The target is rodent calmodulin-like protein 3.

Target sequence: MADQLTEEQIAEFKEAFSLFDKDGDGSITTQELGTVMRSLGQNPTEAELQGMVNEIDKDGNGTVDFPEFLTMMSRKMKDTDSEEEIREAFRVFDKDGNGFVSAAELRHVMTKLGEKLSDEEVDEMIQAADTDGDGQVNYEEFVHMLVSK

Starting minibinder: SYYLVLLREPALIAYILFWKAKRVLKGKKGDKEELKKIKEELKELRHKVYAVFFDFLLDPKKTKEEEKEMEMVYNALEKVIDNKIKEIEENL

Modelled complex:
């Protein structure tokens, strides 16, 4: 897997590793990983951070070196610009092929968000999503909304 | 898996927010304040998606198959949310 990365991708990963490795000693600690995660809006416990480091750190020394970081980042750098790849990823939500979500569920989520849409606006959104008139949001319309401009 | 179910609601919220943004950008002639609100809600949604994914990564019981599925869905959802935030910013 790492052998299939481009030099540009490896340089991006090395730059990201340098942001984690404030001491410049070639490895990062649980504390350094925690600092980055908190900057991204996460609030992991120390045990959770240690668990993540331990999962990646095969040597068990409580730190992550660049090869281990590269492996972790390669999971997150699976960029998909293709609409087809995005459609495939979302197919897990509709494995049965029976539609994605009922109009009632969508209306329920809108209520939970505290949205002030009129009943007419809610009906408009549901009608656009439910092109078959079967009470289900069409999976293809759902994916199209997310991928199109 | 249990964590994929947890991503279902964020995906529905994304659909709703994208629909609202589309109305402002294309058909309703945008109120920039509404676009700013939608952008902030998308950022909050992105954090929620990230939180679910990291809770999954920290779960010691996860399988390799579950990890592949979660990474696919997470990457797709983050990508579409980021693209929409950029589109809104271009119109502010």
């Amino acid at each position: 897997m790492a052998d299939q990365l481009t030099e540009e991708q490896i340089a991006e990963f090395k730059e990201a590793f340098s942001l984690f490795d404030k001491d410049g000693d070639g490895s990062i600690t649980t504390q350094e990983l925690g600092t980055v995660m908190r900057s991204l809006g996460q609030n992991p416990t120390e045990a959770e951070l240690q668990g993540m480091v331990n999962e990646i750190d095969k040597d068990g020394n409580g730190t992550v070196d660049f090869p281990e970081f590269l492996t972790m980042m390669s999971r997150k750098m699976k960029d998909t610009d293709s609409e087809e790849e995005i459609r495939e990823a979302f197919r897990v939500f509709d494995k049965d092929g029976n539609g994605f979500v009922s109009a009632a569920e969508l209306r329920h989520v809108m209520t939970k968000l505290g949205e002030k849409l009129s009943d007419e606006e809610v009906d408009e959104m549901i009608q656009a999503a439910d092109t078959d008139g079967d009470g289900q949001v069409n999976y293809e319309e759902f994916v199209h909304m997310l991928v199109s401009k | 898996s249990y964590y994929l179910v947890l991503l279902r609601e964020p995906a529905l919220i994304a659909y709703i927010l994208f629909w609202k943004a589309k109305r402002v950008l294309k058909g309703k002639k945008g109120d920039k304040e509404e676009l700013k609100k939608i952008k902030e809600e998308l950022k909050e949604l992105r954090h929620k998606v990230y939180a679910v994914f990291f809770d999954f990564l920290l779960d010691p019981k996860k399988t390799k198959e579950e990890e592949k599925e979660m990474e696919m869905v997470y990457n797709a959802l983050e990508k579409v949310i980021d693209n929409k935030i950029k589109e809104i910013e271009e119109n502010l």

None of these binders has been made or tested; their structures and binding effects are all predictions.

## Positions 57 and 72

If we swap binder Leu57 to His and Met72 to Tyr, should we expect improvement?

No, expect no meaningful change. His57 loses a faint contact with target Lys76, while Tyr72 keeps target Ala89 but releases Glu88. The binder shifts and gains contacts elsewhere, which may compensate. The starting design remains the current lead.

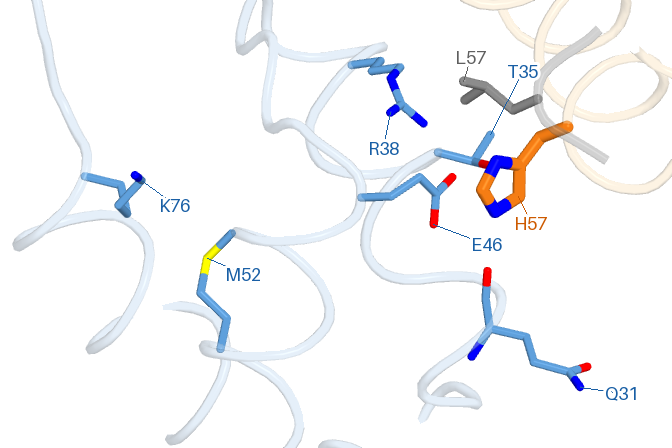
Binder Leu57 (gray) to His (orange), with target residues in blue, including Met52 and Lys76. In every panel, a dashed line is a polar contact in that particular model; some don't hold up in repeat predictions, and the text doesn't count them.

## Positions 15 and 72

Is swapping binder Tyr15 to Leu and Met72 to Lys a help, a hindrance, or neither?

A predicted hindrance. The smaller Leu15 gains target Leu146 but loses Leu106 and Ala129, and Lys72 only grazes target Ala89 as the binder shifts. Either loss of packing could be responsible.

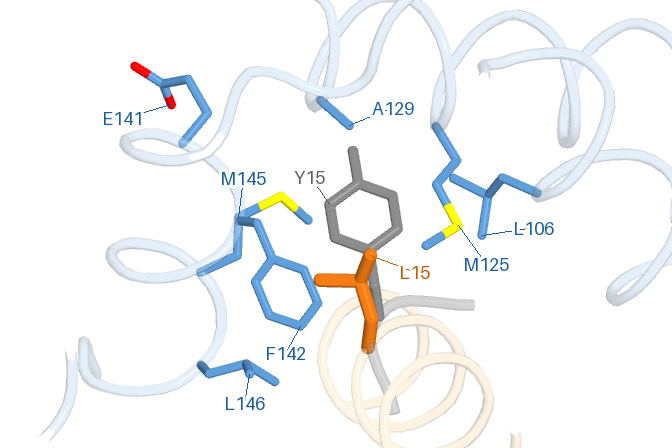
Tyr15 to Leu, with target Leu106, Met125 and Phe142.

## Positions 19 and 80

Is the binder mutant with Trp19 to Lys and Val80 to Trp affinity-enhancing, affinity-reducing, or neutral?

Strongly affinity-reducing, by prediction. Originally, Trp19 covers target Met125 and Met145, and Val80 fits against target Ile86, Phe90 and Leu146. The mutant cannot be placed reliably, so lost packing and crowding are only possible explanations.

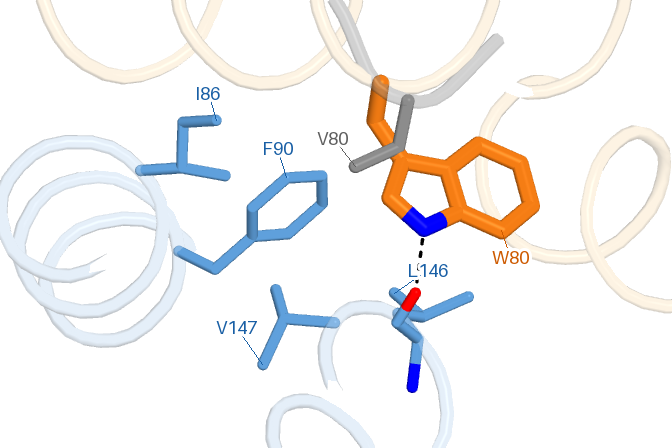
Val80 to Trp, with target Ile86, Phe90 and Leu146.

## Positions 10 and 12

Up, down, or flat: binding after swapping binder Pro10 to Met and Leu12 to Ile?

Up, as modelled. Ile12 keeps target Val101 and Val109 while leaving Phe100 and Glu105. Position 10 makes no lasting contact either way, but removing proline may steady the binder's first helix. Neither swap is tried alone, and both enter the current lead.

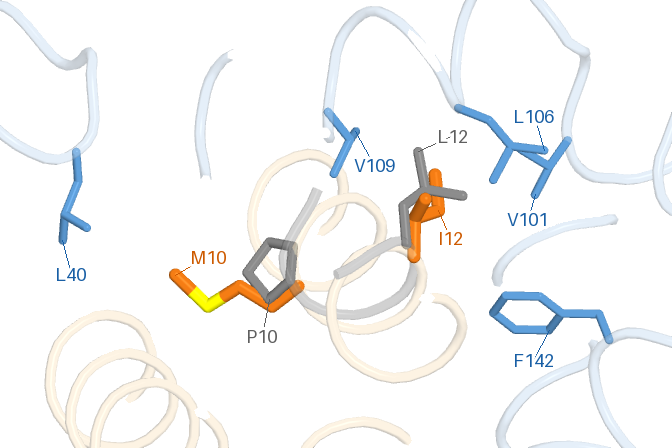
Leu12 to Ile and Pro10 to Met, with the old binder overlaid on the new pose near target Val101 and Val109.

## Positions 2, 19, 50 and 52

Should we expect improvement from binder Tyr2 to Trp, Trp19 to Ala, Tyr50 to Arg and Val52 to Lys?

No, expect a decline. Ala19 loses target Met125, keeping only Met145. Arg50 forms a salt bridge with target Glu12 but abandons Phe13, Ala16 and Met73. Trp2 and Lys52 release target Gln42 and Leu40, respectively. The lost packing probably outweighs the new charge pair.

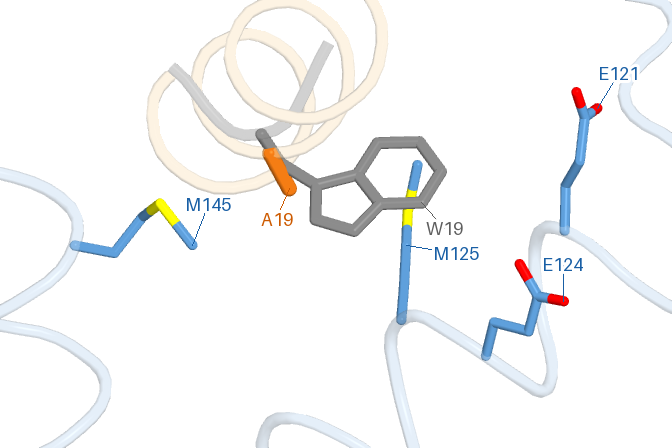
Trp19 to Ala, with target Met125 and Met145.

## Positions 48 and 57

What is the verdict on binder Lys48 to Leu and Leu57 to Tyr: help, hindrance, or neither?

A hindrance to predicted binding. Position 48 still just brushes target Leu19, while Tyr57 keeps target Met72 and Lys76 and adds a hydrogen bond to the latter. These contacts do not explain the decline.

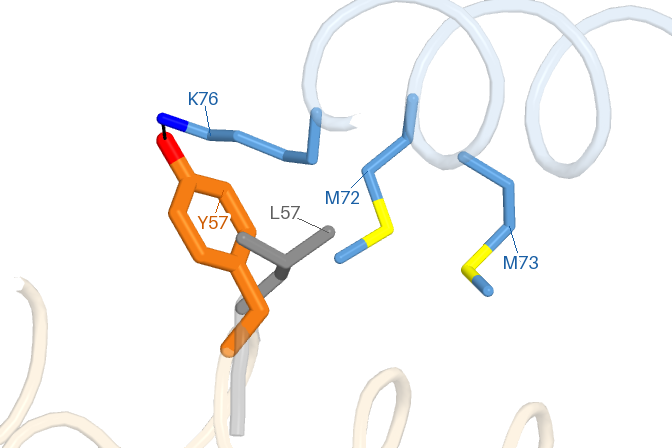
Leu57 to Tyr, with target Met72 and Lys76.

## Positions 14 and 41

Would you classify binder Ala14 to Trp with Glu41 to Lys as affinity-enhancing, affinity-reducing, or neutral?

Sharply affinity-reducing, in the model. Lys41 turns repulsion from target Glu115 into a salt bridge, and Trp14 presses on target Phe142 and Leu146, where alanine hardly reaches. However, binder Ala11, Tyr15 and Ile16 each lose a contact, suggesting that the bulky ring disrupts neighboring packing.

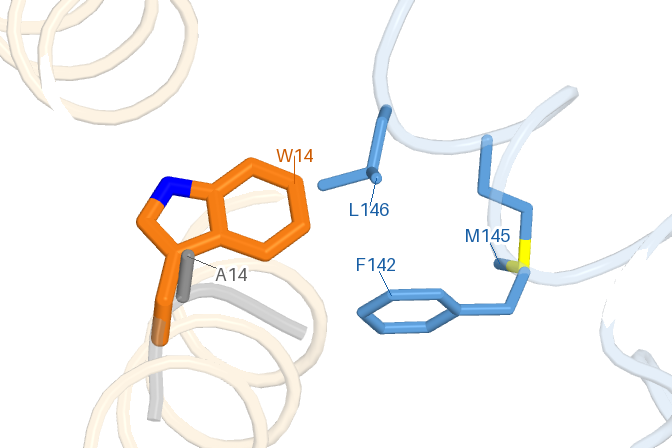
Ala14 to Trp, with target Phe142 and Leu146.

## Positions 8 and 72

Does binding go up, down, or stay flat with binder Arg8 to Ser and Met72 to Glu?

Down, by prediction. Ser8 loses the salt bridge to target Glu105, and its hydrogen bond moves from the target's Phe100 backbone to that of Ala89. In the shifted complex, Glu72 sits near target Glu85 and Glu88, where like charges may repel.

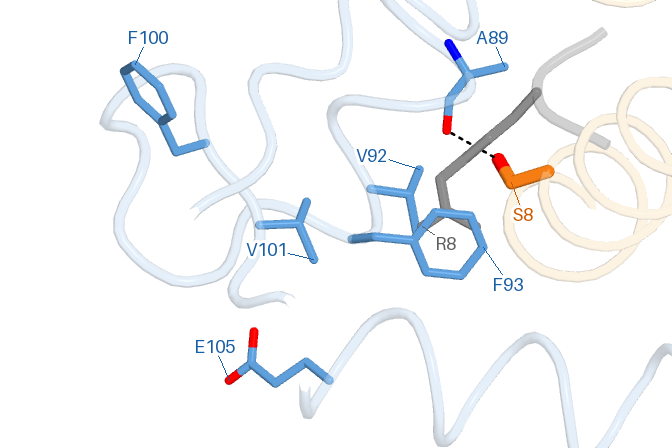
Arg8 to Ser, with target Ala89, Phe100 and Glu105.

## Positions 53, 55, 57 and 76

If we introduce Phe53 to Gln, Asp55 to Tyr, Leu57 to Trp and Ala76 to Met, should the binder improve?

No, expect a steep decline. Tyr55 spreads from target Met37 across a hydrophobic patch, and Met76 adds target Ala89. But Gln53 and Trp57 both lose target Lys76, and Gln53 scarcely reaches target Met73. Three enlarged side chains may strain the fit despite their new contacts.

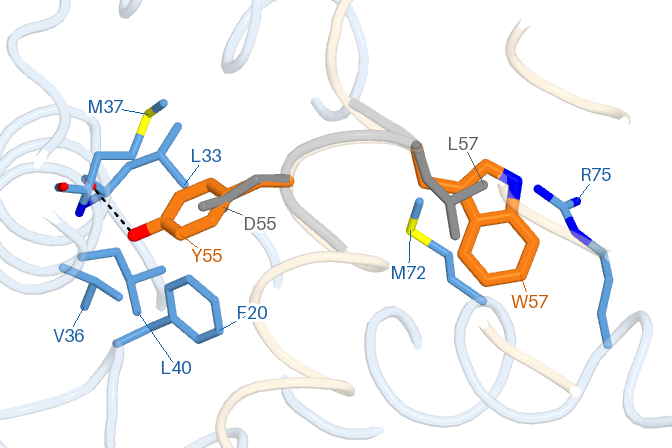
Asp55 to Tyr and Leu57 to Trp, with target Phe20, Met37 and Met72.

## Positions 11 and 47

Do binder Ala11 to Tyr and His47 to Leu help, hinder, or do neither?

They are predicted to hinder. Tyr11 leaves target Phe93 and Phe142 for Ser82, Glu85 and Ile86, perhaps because its rigid ring cannot fit alanine's site. Leu47 gains target Leu19 but sacrifices a hydrogen bond to target Glu12.

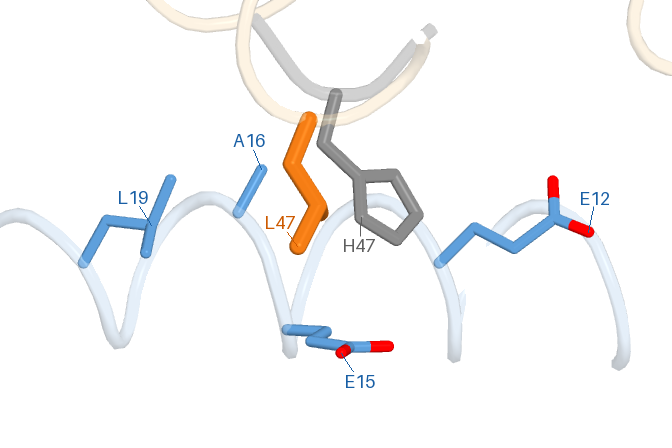
His47 to Leu, with target Glu12 and Leu19.

## Positions 15 and 75

Is binder Tyr15 to Ile with Asn75 to Lys affinity-enhancing, affinity-reducing, or neutral?

Markedly affinity-reducing, as computed. Ile15 gains target Leu146 but loses Met125 and Val137, and Lys75 forfeits hydrogen bonds to the target backbone at Lys76 and Lys78. The binder shifts, as in the Leu15 mutant, hinting that this pocket prefers an aromatic ring.

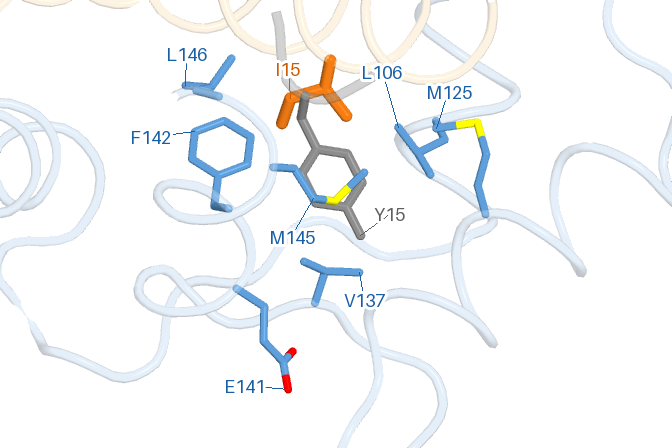
Tyr15 to Ile, with target Met125, Val137 and Phe142.

## Positions 25 and 55

Up, down, or flat: binding after binder Leu25 to Glu and Asp55 to Leu?

Up, the prediction says. Position 25 has no stable target contact before or after. Leu55 keeps target Met37 and adds Phe20 and Met52, plausibly suiting this oily patch better than a short, charged aspartate. Both swaps join the current lead.

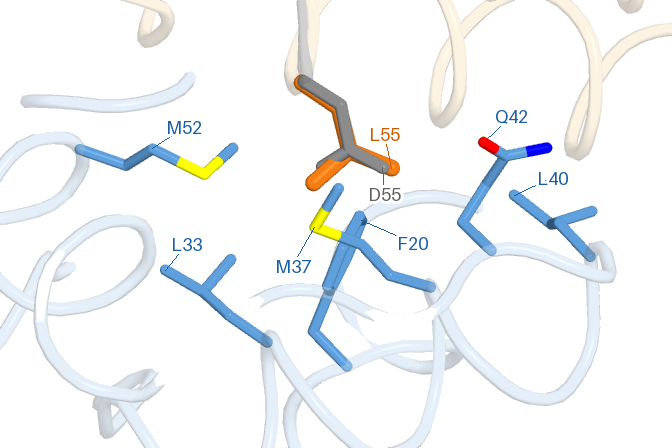
Asp55 to Leu, with target Phe20, Met37 and Met52.

## Positions 6, 9, 77 and 80

Should we expect a better binder from Leu6 to Tyr, Glu9 to Tyr, Leu77 to Phe and Val80 to Tyr?

No, expect little change. Tyr6 leaves target Leu40, which Tyr9 picks up at the cost of a salt bridge to target Lys112. Phe77 adds target Phe93, while Tyr80 loses target Ile86 and Phe90. Gains and losses seem to cancel, and the current lead stands.

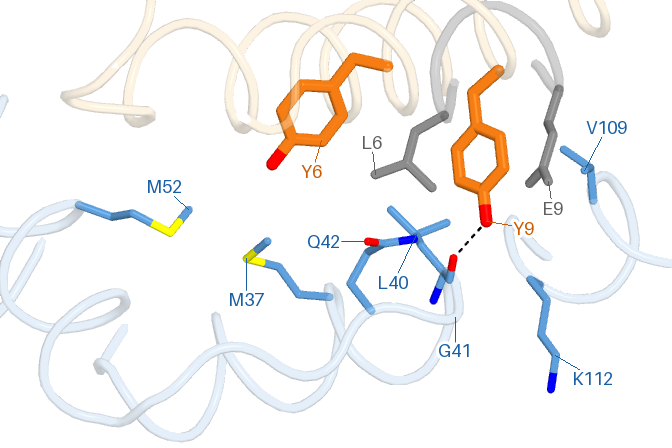
Glu9 to Tyr and Leu6 to Tyr, with target Leu40 and Lys112.

## Positions 4, 43, 54 and 57

Help, hindrance, or neither: binder Leu4 to Arg, Lys43 to Gly, Phe54 to Glu and Leu57 to Lys?

A major predicted hindrance. Phe54 fills a target pocket including Phe20, Ile28, Val64 and Phe69, and charged Glu54 loses it entirely, probably at great cost. Lys57 also releases target Met72 and Lys76, Arg4 approaches the like-charged target Lys95, and Gly43 may loosen the binder's second helix.

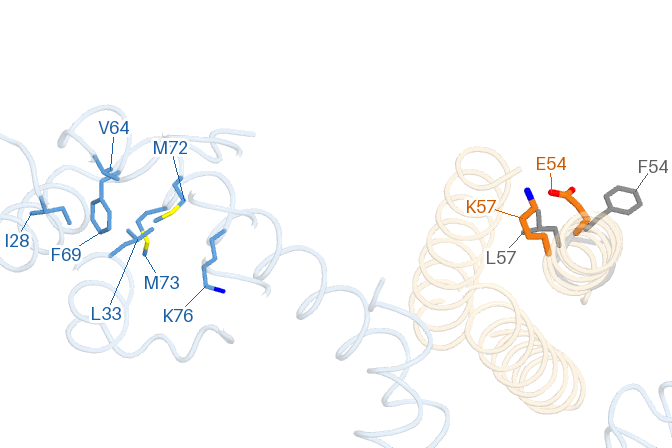
Phe54 to Glu and Leu57 to Lys, with target Phe69, Met72 and Lys76.

## Positions 25, 48, 53 and 55

Are binder Glu25 to Leu, Lys48 to Thr, Phe53 to Tyr and Leu55 to Glu together affinity-enhancing, affinity-reducing, or neutral?

Neutral by prediction, so none is kept. Positions 25 and 48 stay peripheral, and Tyr53 preserves packing against target Met73 and Lys76. Glu55 loses target Met52 but retains Phe20 and Met37, so reach may matter more here than charge.

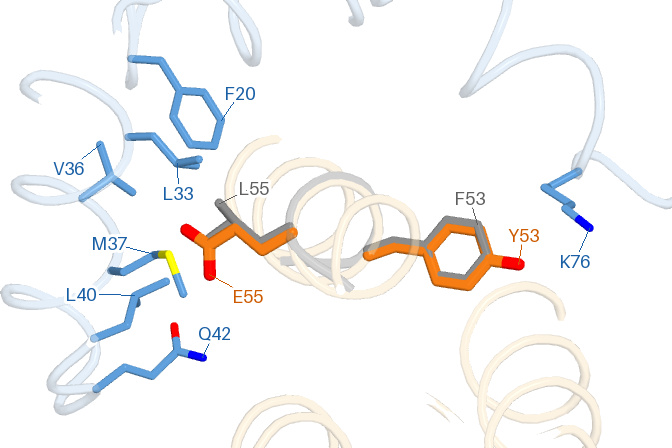
Leu55 to Glu and Phe53 to Tyr, with target Phe20, Met37 and Lys76.

## Positions 22 and 72

Is binding up, down, or flat after binder Lys22 to Tyr and Met72 to Glu?

Flat, as modelled, leaving the current lead unchanged. Tyr22 loses target Met145 and hydrogen bonds to target Ser148 and Lys149, while Glu72 merely skims target Ala89. The old contacts appear dispensable, which points toward Ser8 in the earlier Glu72 mutant's decline.

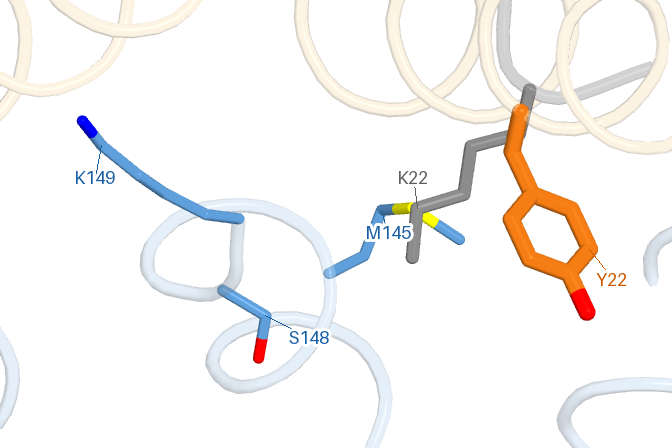
Lys22 to Tyr, with target Met145, Ser148 and Lys149.

## Positions 11, 19, 48 and 82

If we introduce Ala11 to Arg, Trp19 to Tyr, Lys48 to Ile and Asp82 to Glu, should the binder improve?

Yes, improvement is expected. Arg11 keeps target Phe93 and Phe142 and adds Phe90 and Leu146, perhaps because its flexible chain can lie along the rings. Tyr19 retains target Met125 and Met145, Ile48 makes only glancing contacts, and position 82 still has no steady partner. All four enter the current lead, with individual contributions unresolved.

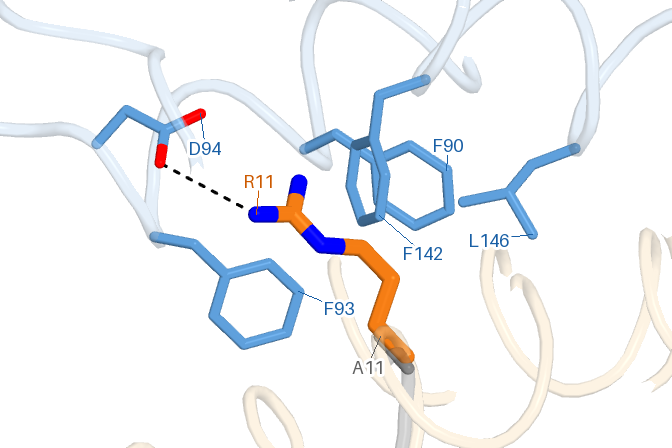
Ala11 to Arg, with target Phe90, Phe93, Phe142 and Leu146.

## The resulting design

Which design comes out best?

This last mutant does, with predicted binding far better than the start's.

Its sequence: SYYLVLLREMRIIAYILFYKAKRVEKGKKGDKEELKKIKEELKELRHIVYAVFFLFLLDPKKTKEEEKEMEMVYNALEKVIENKIKEIEENL

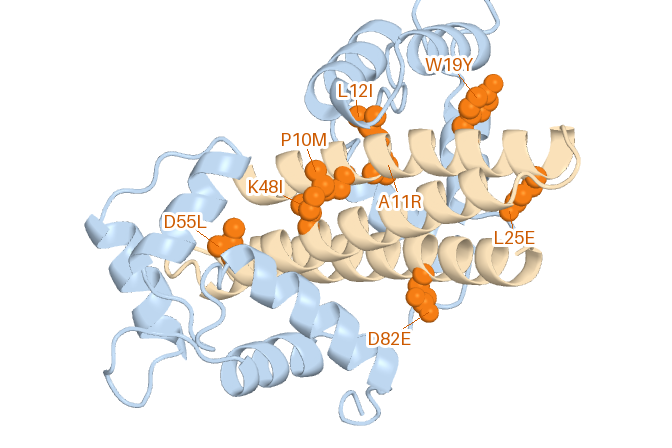
The final complex, with the target pale blue, the binder pale orange and side chains changed from the start as orange spheres.

What does this target want from a binder?

The predictions favor hydrophobic packing across both target lobes, though grouped swaps leave individual preferences uncertain. The binder's first helix fares best with aromatics at 15 and 19 near target Met145, and with flexible arginine at 11. Its second helix favors Phe54 in the target's Phe20 pocket, aromatics at 50 and 53, and leucine at 55 and 57. On its third, compact Ala76 and Val80 meet target Ile86 and Phe90.

The favored designs also keep polar anchors: binder Arg8 to target Glu105, binder His47 to target Glu12, and binder Asn75 to the target backbone. The predictions argue against bulky rings at binder positions 11 and 14, smaller nonaromatic residues at 15 and 19, charge at 54, and possibly proline at 10.